# A helical minibinder and the surface of a putative redox protein

The target is a putative redox protein from Alphaproteobacteria, described as a regulator of disulfide bond formation; the sequence may be one domain of it: MSDGDTLDLRGLKCPLPVLRLRKHLRDLASGAKIRIETTDPLAVIDIPHFCQEAGHPLISNEAVDGGHAFVIEKA

The starting design is a minibinder of 71 residues: KMPRLKKKMKELKKKMKGASAAKRALFKQLEANAATSMKEYPKLFPDVSDDDFEDFAIDQVEGLVNKIINL

Predicted complex (target, then binder):
Amino acid sequence: MSDGDTLDLRGLKCPLPVLRLRKHLRDLASGAKIRIETTDPLAVIDIPHFCQEAGHPLISNEAVDGGHAFVIEKA
Amino acid sequence: KMPRLKKKMKELKKKMKGASAAKRALFKQLEANAATSMKEYPKLFPDVSDDDFEDFAIDQVEGLVNKIINL
Repeated sequence: MSDGDTLDLRGLKCPLPVLRLRKHLRDLASGAKIRIETTDPLAVIDIPHFCQEAGHPLISNEAVDGGHAFVIEKA
Repeated sequence: KMPRLKKKMKELKKKMKGASAAKRALFKQLEANAATSMKEYPKLFPDVSDDDFEDFAIDQVEGLVNKIINL
């Protein structure tokens, strides 16, 4: 993941993390994985909801320093 | 600016009146986030119109509140 696709969403308040994530996912091929980092406490609800509604598998959701990291697969 | 989003947030606040203190605290956080996002989005997303952002934001906050209620 260190040189893979990573998107920094720290500092963004809901619903902005989803807006930026959705735009970025348009540019990825199906099957690609992206790691995102968020700091908004609501992102632990907002990001999984978006993934479910959009059909992008949520691979992982882990607490990290100051927030959460998610790994998402482009459907 | 963004009267439809503000109206939606007021509507969702009424739904939260019966919710637990923890859920109401999450909604209060969402209100603060939405206010911040309305101010900051044009700089962060210059290609997104006010109407498109408002439509997106309404859908997202409604979905988020429904998830919060069901926690």

The site centres on a target loop running from L12 to P15. On one side, a helix presents L16, V18 and L19, bordered by the basic R20, R22 and K23. On the other, target D40 leads into a helix bearing P41, L42, I45, D46, H49 and Q52. The binder meets this surface with helices 2 and 3 and the loop between them.

All structures here are computed, and every binding outcome is inferred from them without any measurement. Each mutant is built on the best design so far, called the template, and compared with it.

## The face opposite target L16 and L19

The first mutant carries F45W, and its predicted binding deteriorates relative to the template. In the binder's connecting loop, either ring rests against target L16, L19 and R20. However, binder T36 leaves target K13, and binder S37 loses its hydrogen bond to the target's C14 backbone, suggesting that the larger ring displaces helix 2.

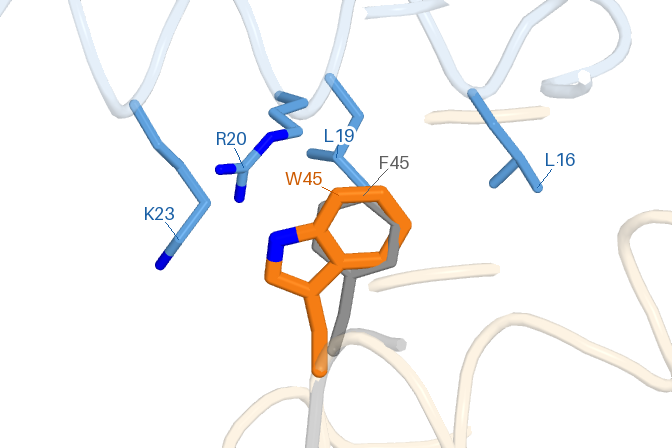
F45W beside target L16, L19, R20 and K23, with the old side chain in gray, the new one in orange and target residues in blue. Dashes in these pictures mark polar contacts in a single prediction; only those that persist from model to model count as bonds in the text.

With F56H, the binder is predicted to grip the target less well. From helix 3, phenylalanine covers target P15, V18, L19 and R22. Histidine keeps the L19 contact and hydrogen-bonds to R22, which apparently does not repay the lost nonpolar packing.

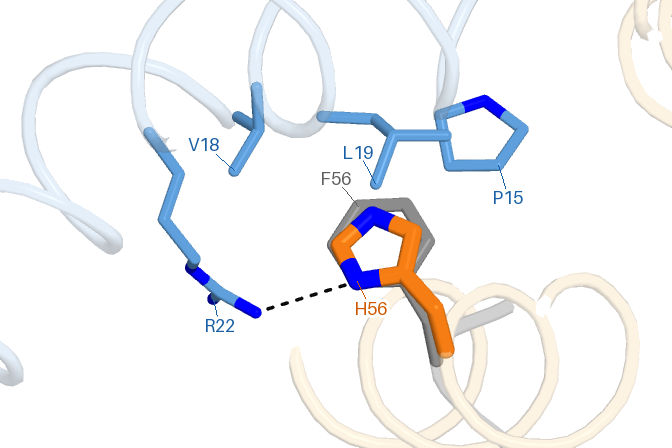
F56H with target P15, V18, L19 and R22.

## Helix 2 along the target loop and L42

The S37W mutant seems, in the model, to bind less strongly than the template. Serine hydrogen-bonds to the backbone of target K13 and C14. Tryptophan keeps the C14 bond and reaches P15, but gives up the K13 bond, while binder Q60 loses its bond to target D46. The small hydroxyl probably fits this backbone better.

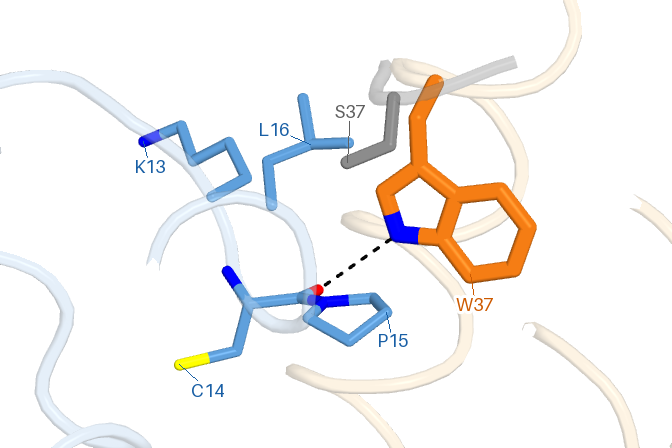
S37W against target K13, C14, P15 and L16.

Together, Q29Y and I68V reduce predicted binding. Tyrosine extends the contact at binder position 29 from target L42 to P41 and D40, hydrogen-bonding to the latter, while position 68 on helix 3 only grazes target I45 either way. These contacts do not explain the decline.

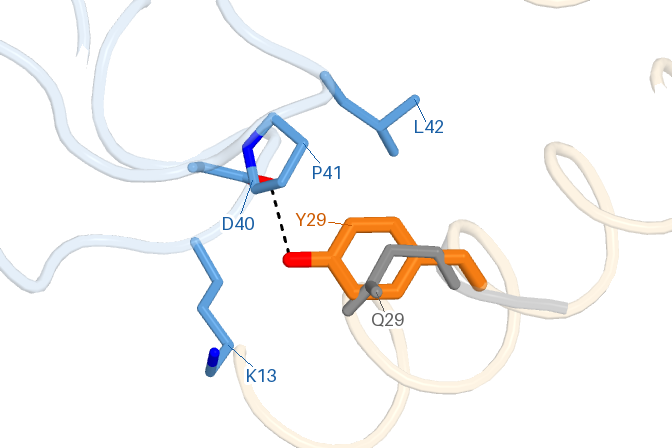
Q29Y near target K13, D40, P41 and L42.

For L30E, computed binding falls below that of the template. The binder's leucine lies against target L42, whereas glutamate scarcely reaches it, and binder L64 also parts from target D46. A carboxylate is presumably a poor partner for this nonpolar patch.

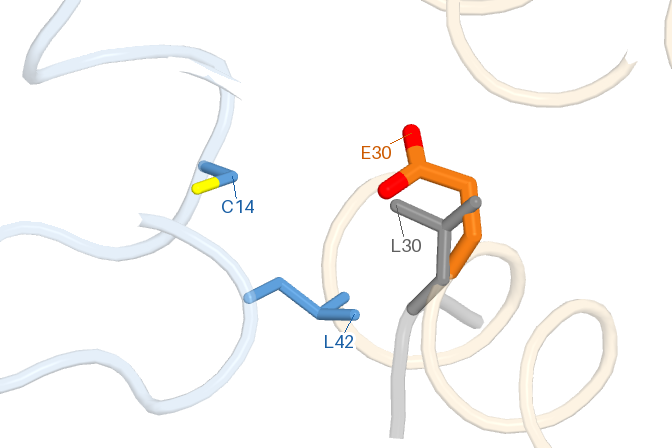
L30E with target C14 and L42.

## Helix 3 beside target I45 and H49

Next is G63Y, and predicted binding worsens. Glycine hardly meets target H49, while tyrosine lies against both I45 and H49. Binder F53 shifts from target L16 to P15, and binder F56 and K67 lose target R22 and H49, respectively. Filling this space seems to disturb the seating of the whole helix.

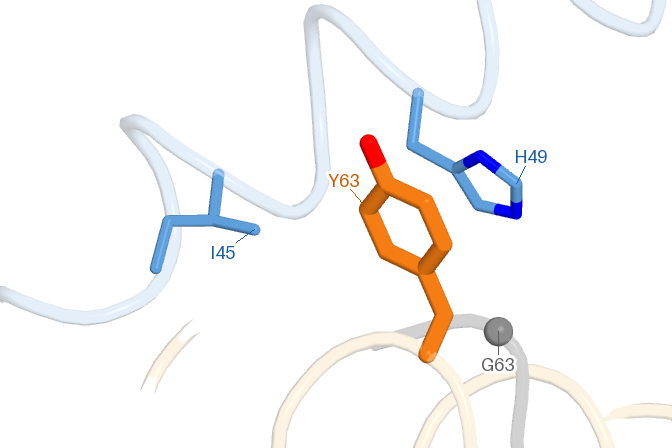
G63Y beside target I45 and H49.

With D47N and K67E, the modelled grip is about the same, and neither mutation is kept. Binder loop position 47 goes from brushing target K23 to having no steady partner. At position 67, glutamate preserves packing against target I45 and H49 and trades a hydrogen bond to Q52 for one to H49, perhaps an even exchange.

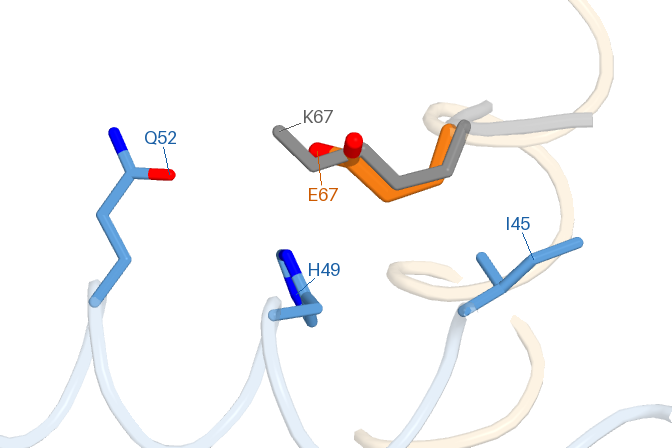
K67E with target I45, H49 and Q52.

## Around the target loop and its adjoining helix

The F45Q mutant is predicted to bind about as strongly as the template, which remains the starting design. Glutamine keeps target L19 and R20 and exchanges L16 for K23. Binder S37 loses its bonds to the target backbone, but binder N33 bonds to target C14 and binder L44 settles against target L12 and L16, which may compensate.

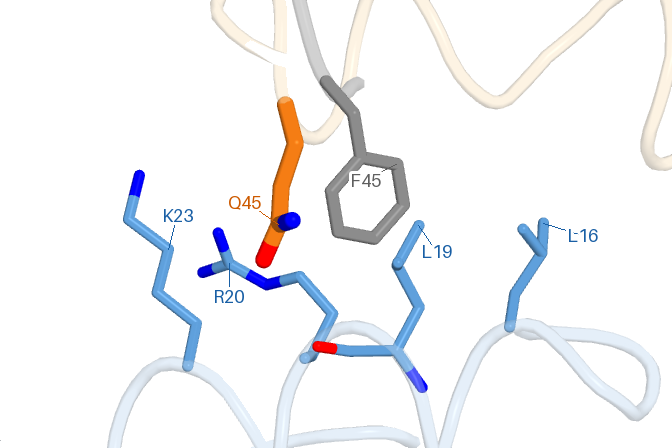
F45Q among target L16, L19, R20 and K23.

In this binder, N33D boosts predicted binding, and the mutant becomes the template. Asparagine on helix 2 touches target K13 and hydrogen-bonds to D40. Aspartate keeps K13, adds contact with C14 and L42, and bonds to the C14 backbone, while binder L30 also reaches C14. A carboxylate is a good acceptor for a backbone NH, which plausibly outweighs both the like charge of nearby target D40 and the loss of binder Q60's bond to target D46.

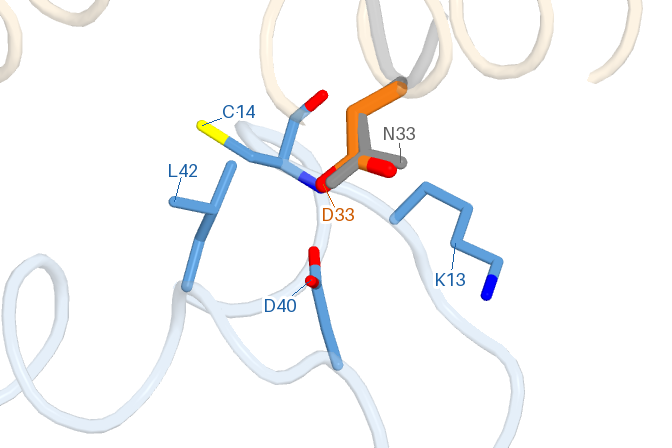
N33D with target K13, C14, D40 and L42.

When F45W is made on this new template, computed binding deteriorates. Tryptophan retains the phenylalanine's partners and adds target L12, but the backbone of binder L44 loses its hydrogen bond to target R20. Again, the extra bulk appears to cost a neighbour its hold.

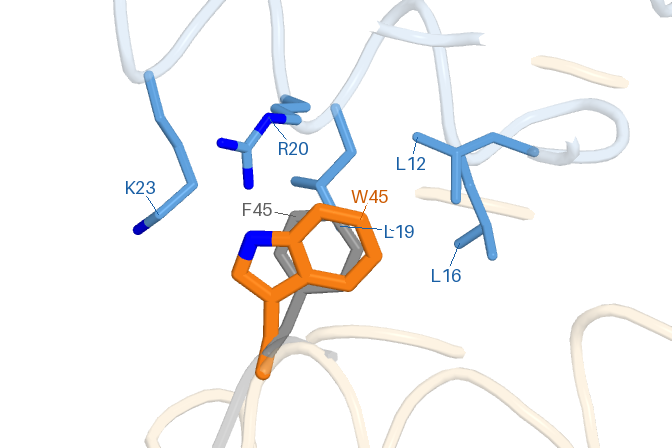
F45W with target L12, L16, L19, R20 and K23.

The next mutant pairs F45I with F56Y, and predicted binding deteriorates sharply. Isoleucine loses target L19 and K23, and tyrosine retains only L19. The hydrogen bonds from binder D33 and L44 also disappear. Both phenylalanine sites lose packing, so the blame cannot be apportioned.

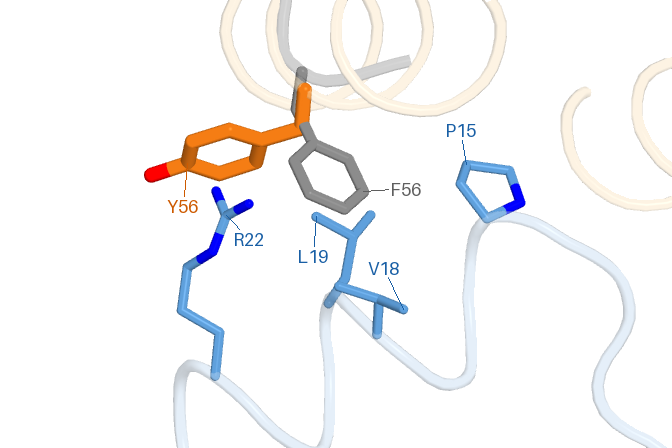
F56Y facing target P15, V18, L19 and R22.

With L44D, the binder is expected to hold the target less well. This helix 2 position keeps its backbone bond to target R20, but aspartate gains no salt bridge. Binder Y41 picks up target L16, while binder F45 loses target K23. An unpaired charge near this hydrophobic surface may be the cost.

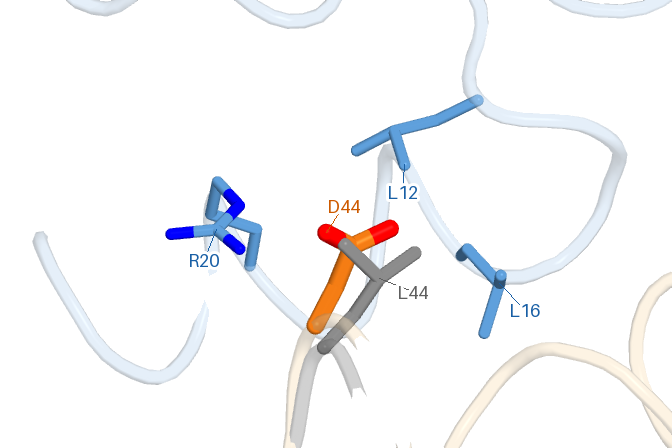
L44D near target L12, L16 and R20.

The S37N mutant appears, by computation, to bind far less strongly than the template. Serine bonds to the target's K13 and C14 backbone and touches L16, but the mutant cannot be placed reliably, so its contacts are unknown. As with tryptophan, losing the hydroxyl's particular fit is a plausible cause.

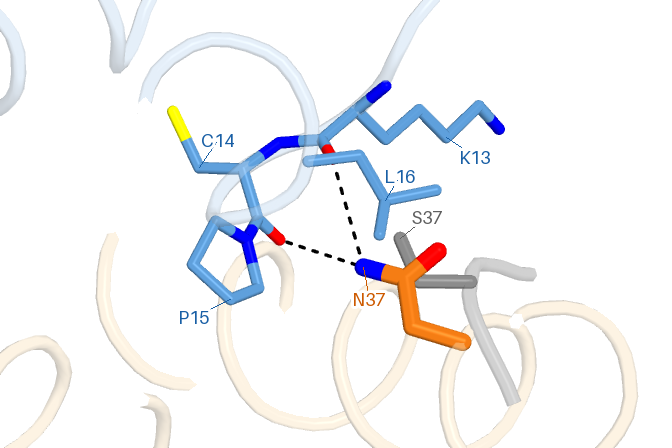
S37N with target K13, C14, P15 and L16.

## The flanks of the interface

L64V strengthens predicted binding and is carried forward. In the template, this helix 3 leucine rests on target I45. Valine touches both I45 and D46, and binder Q60 gains target V18. The shorter side chain may let the helix sit closer.

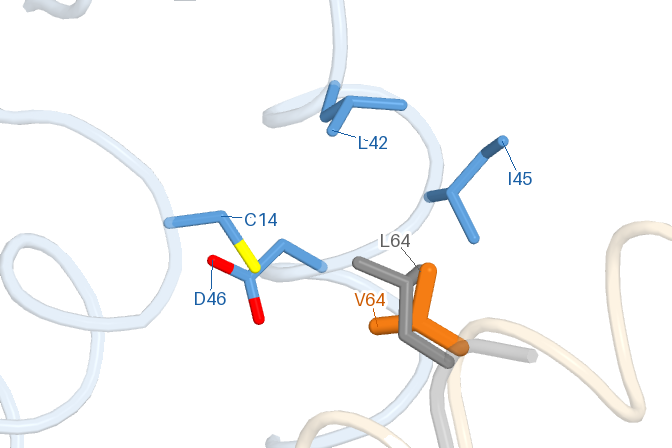
L64V with target C14, L42, I45 and D46.

For Y41A with I68F, modelled binding declines against the template. Phenylalanine turns a glancing contact with target I45 into packing, and binder F53 gains target P15. Binder position 41, on helix 2, stays at the fringe of target L16. The contacts offer no clear reason for the loss.

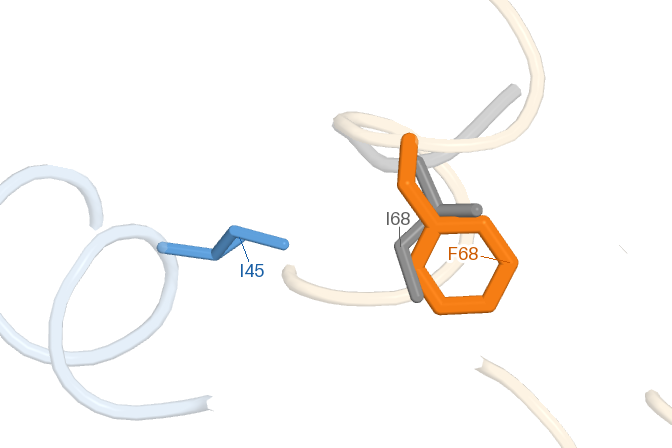
I68F beside target I45.

A34V and Y41L come next; predicted binding improves, and both enter the template. Binder position 34 still only skims target C14, and leucine at 41 lightly brushes target L19 as well as L16. Binder F53 gains target P15, while binder D33 leaves target L42. The pair may adjust how helix 2 sits, though neither mutation can be credited alone.

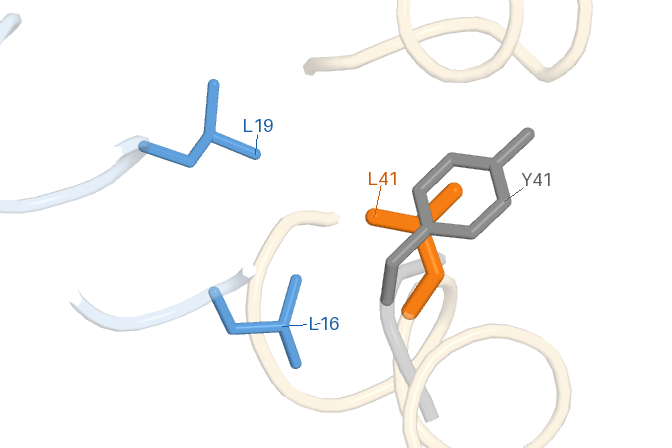
Y41L near target L16 and L19.

With K1S and Q29L, the binder is predicted to grip better, and this mutant becomes the template. Binder position 1 has no lasting target contact in either form. Leucine at 29 keeps target L42 and adds P41. This compact nonpolar match is the likelier cause, although the mutations are not tested separately.

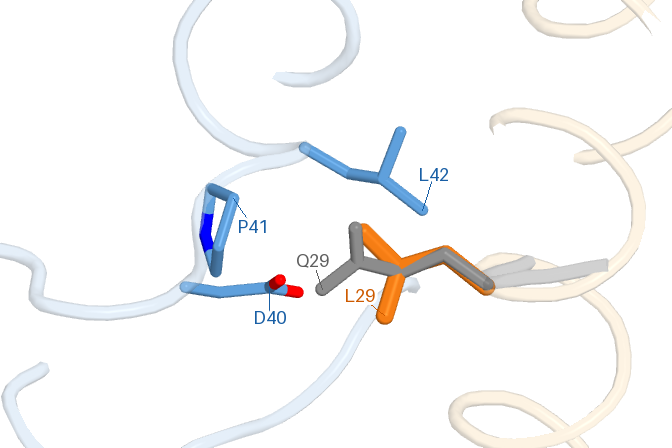
Q29L against target D40, P41 and L42.

## The centre, around target C14 and P15

The D33P mutant seems, in the model, to bind much more weakly than the template. Proline retains target K13 but loses both the packing and the hydrogen bond at C14, and binder T36 slips off K13. Its side chain cannot accept a hydrogen bond and probably distorts helix 2 as well.

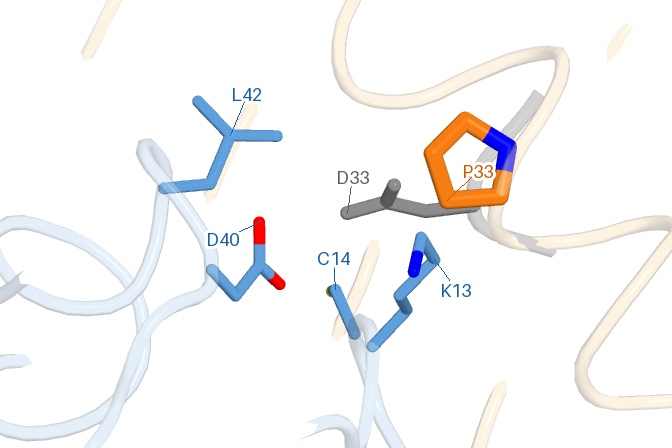
D33P with target K13, C14, D40 and L42.

In combination, L30A and F56L greatly reduce predicted binding. Alanine gives up target C14 and scarcely meets L42, while leucine at 56 keeps target L19 and R22 but loses P15 and V18. Binder V61 reaches target P15, apparently too little to offset thinner packing on both helices.

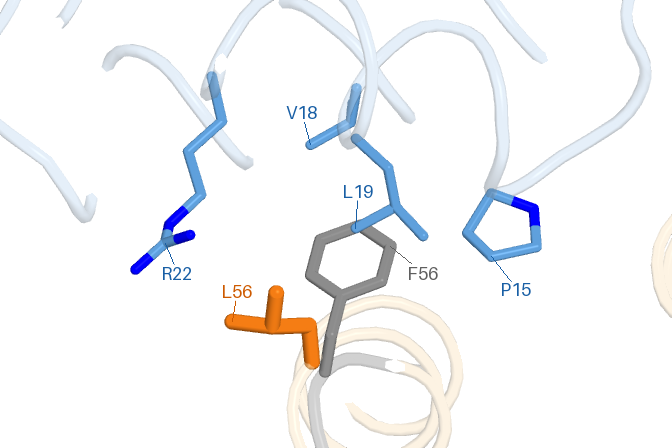
F56L with target P15, V18, L19 and R22.

## The whole interface

The best design of the series carries K1S, Q29L, N33D, A34V, Y41L and L64V. Its interface is modelled with confidence, and it is predicted to bind far better than the start.

Its sequence is: SMPRLKKKMKELKKKMKGASAAKRALFKLLEADVATSMKELPKLFPDVSDDDFEDFAIDQVEGVVNKIINL

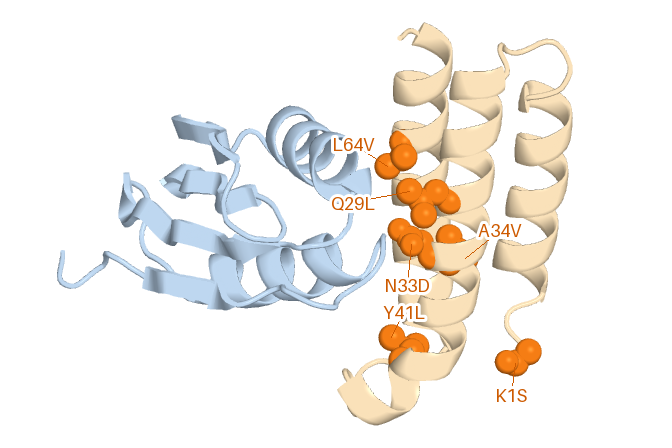
The final complex, with the target in pale blue, the binder in pale orange and side chains that differ from the start as orange spheres.

The predictions favor short polar side chains against the backbone of the target's K13 and C14: aspartate at binder position 33 and serine at 37. Hydrophobic packing surrounds them. Leucines at 29 and 30 cover the patch at target L42, and phenylalanines at 45, 53 and 56 cover the surface around target L16 and L19, although 45 tolerates glutamine in the starting design. On helix 3, Q60 hydrogen-bonds to target D46, a compact valine suits 64, and 67 appears to accept either charge.

The predictions disfavor added bulk at binder positions 37, 45 and 63, acidic side chains at 30 and 44, proline at 33, and replacements at 56 that uncover target P15 and V18. Against this target, a larger side chain often gains a contact of its own while costing one elsewhere.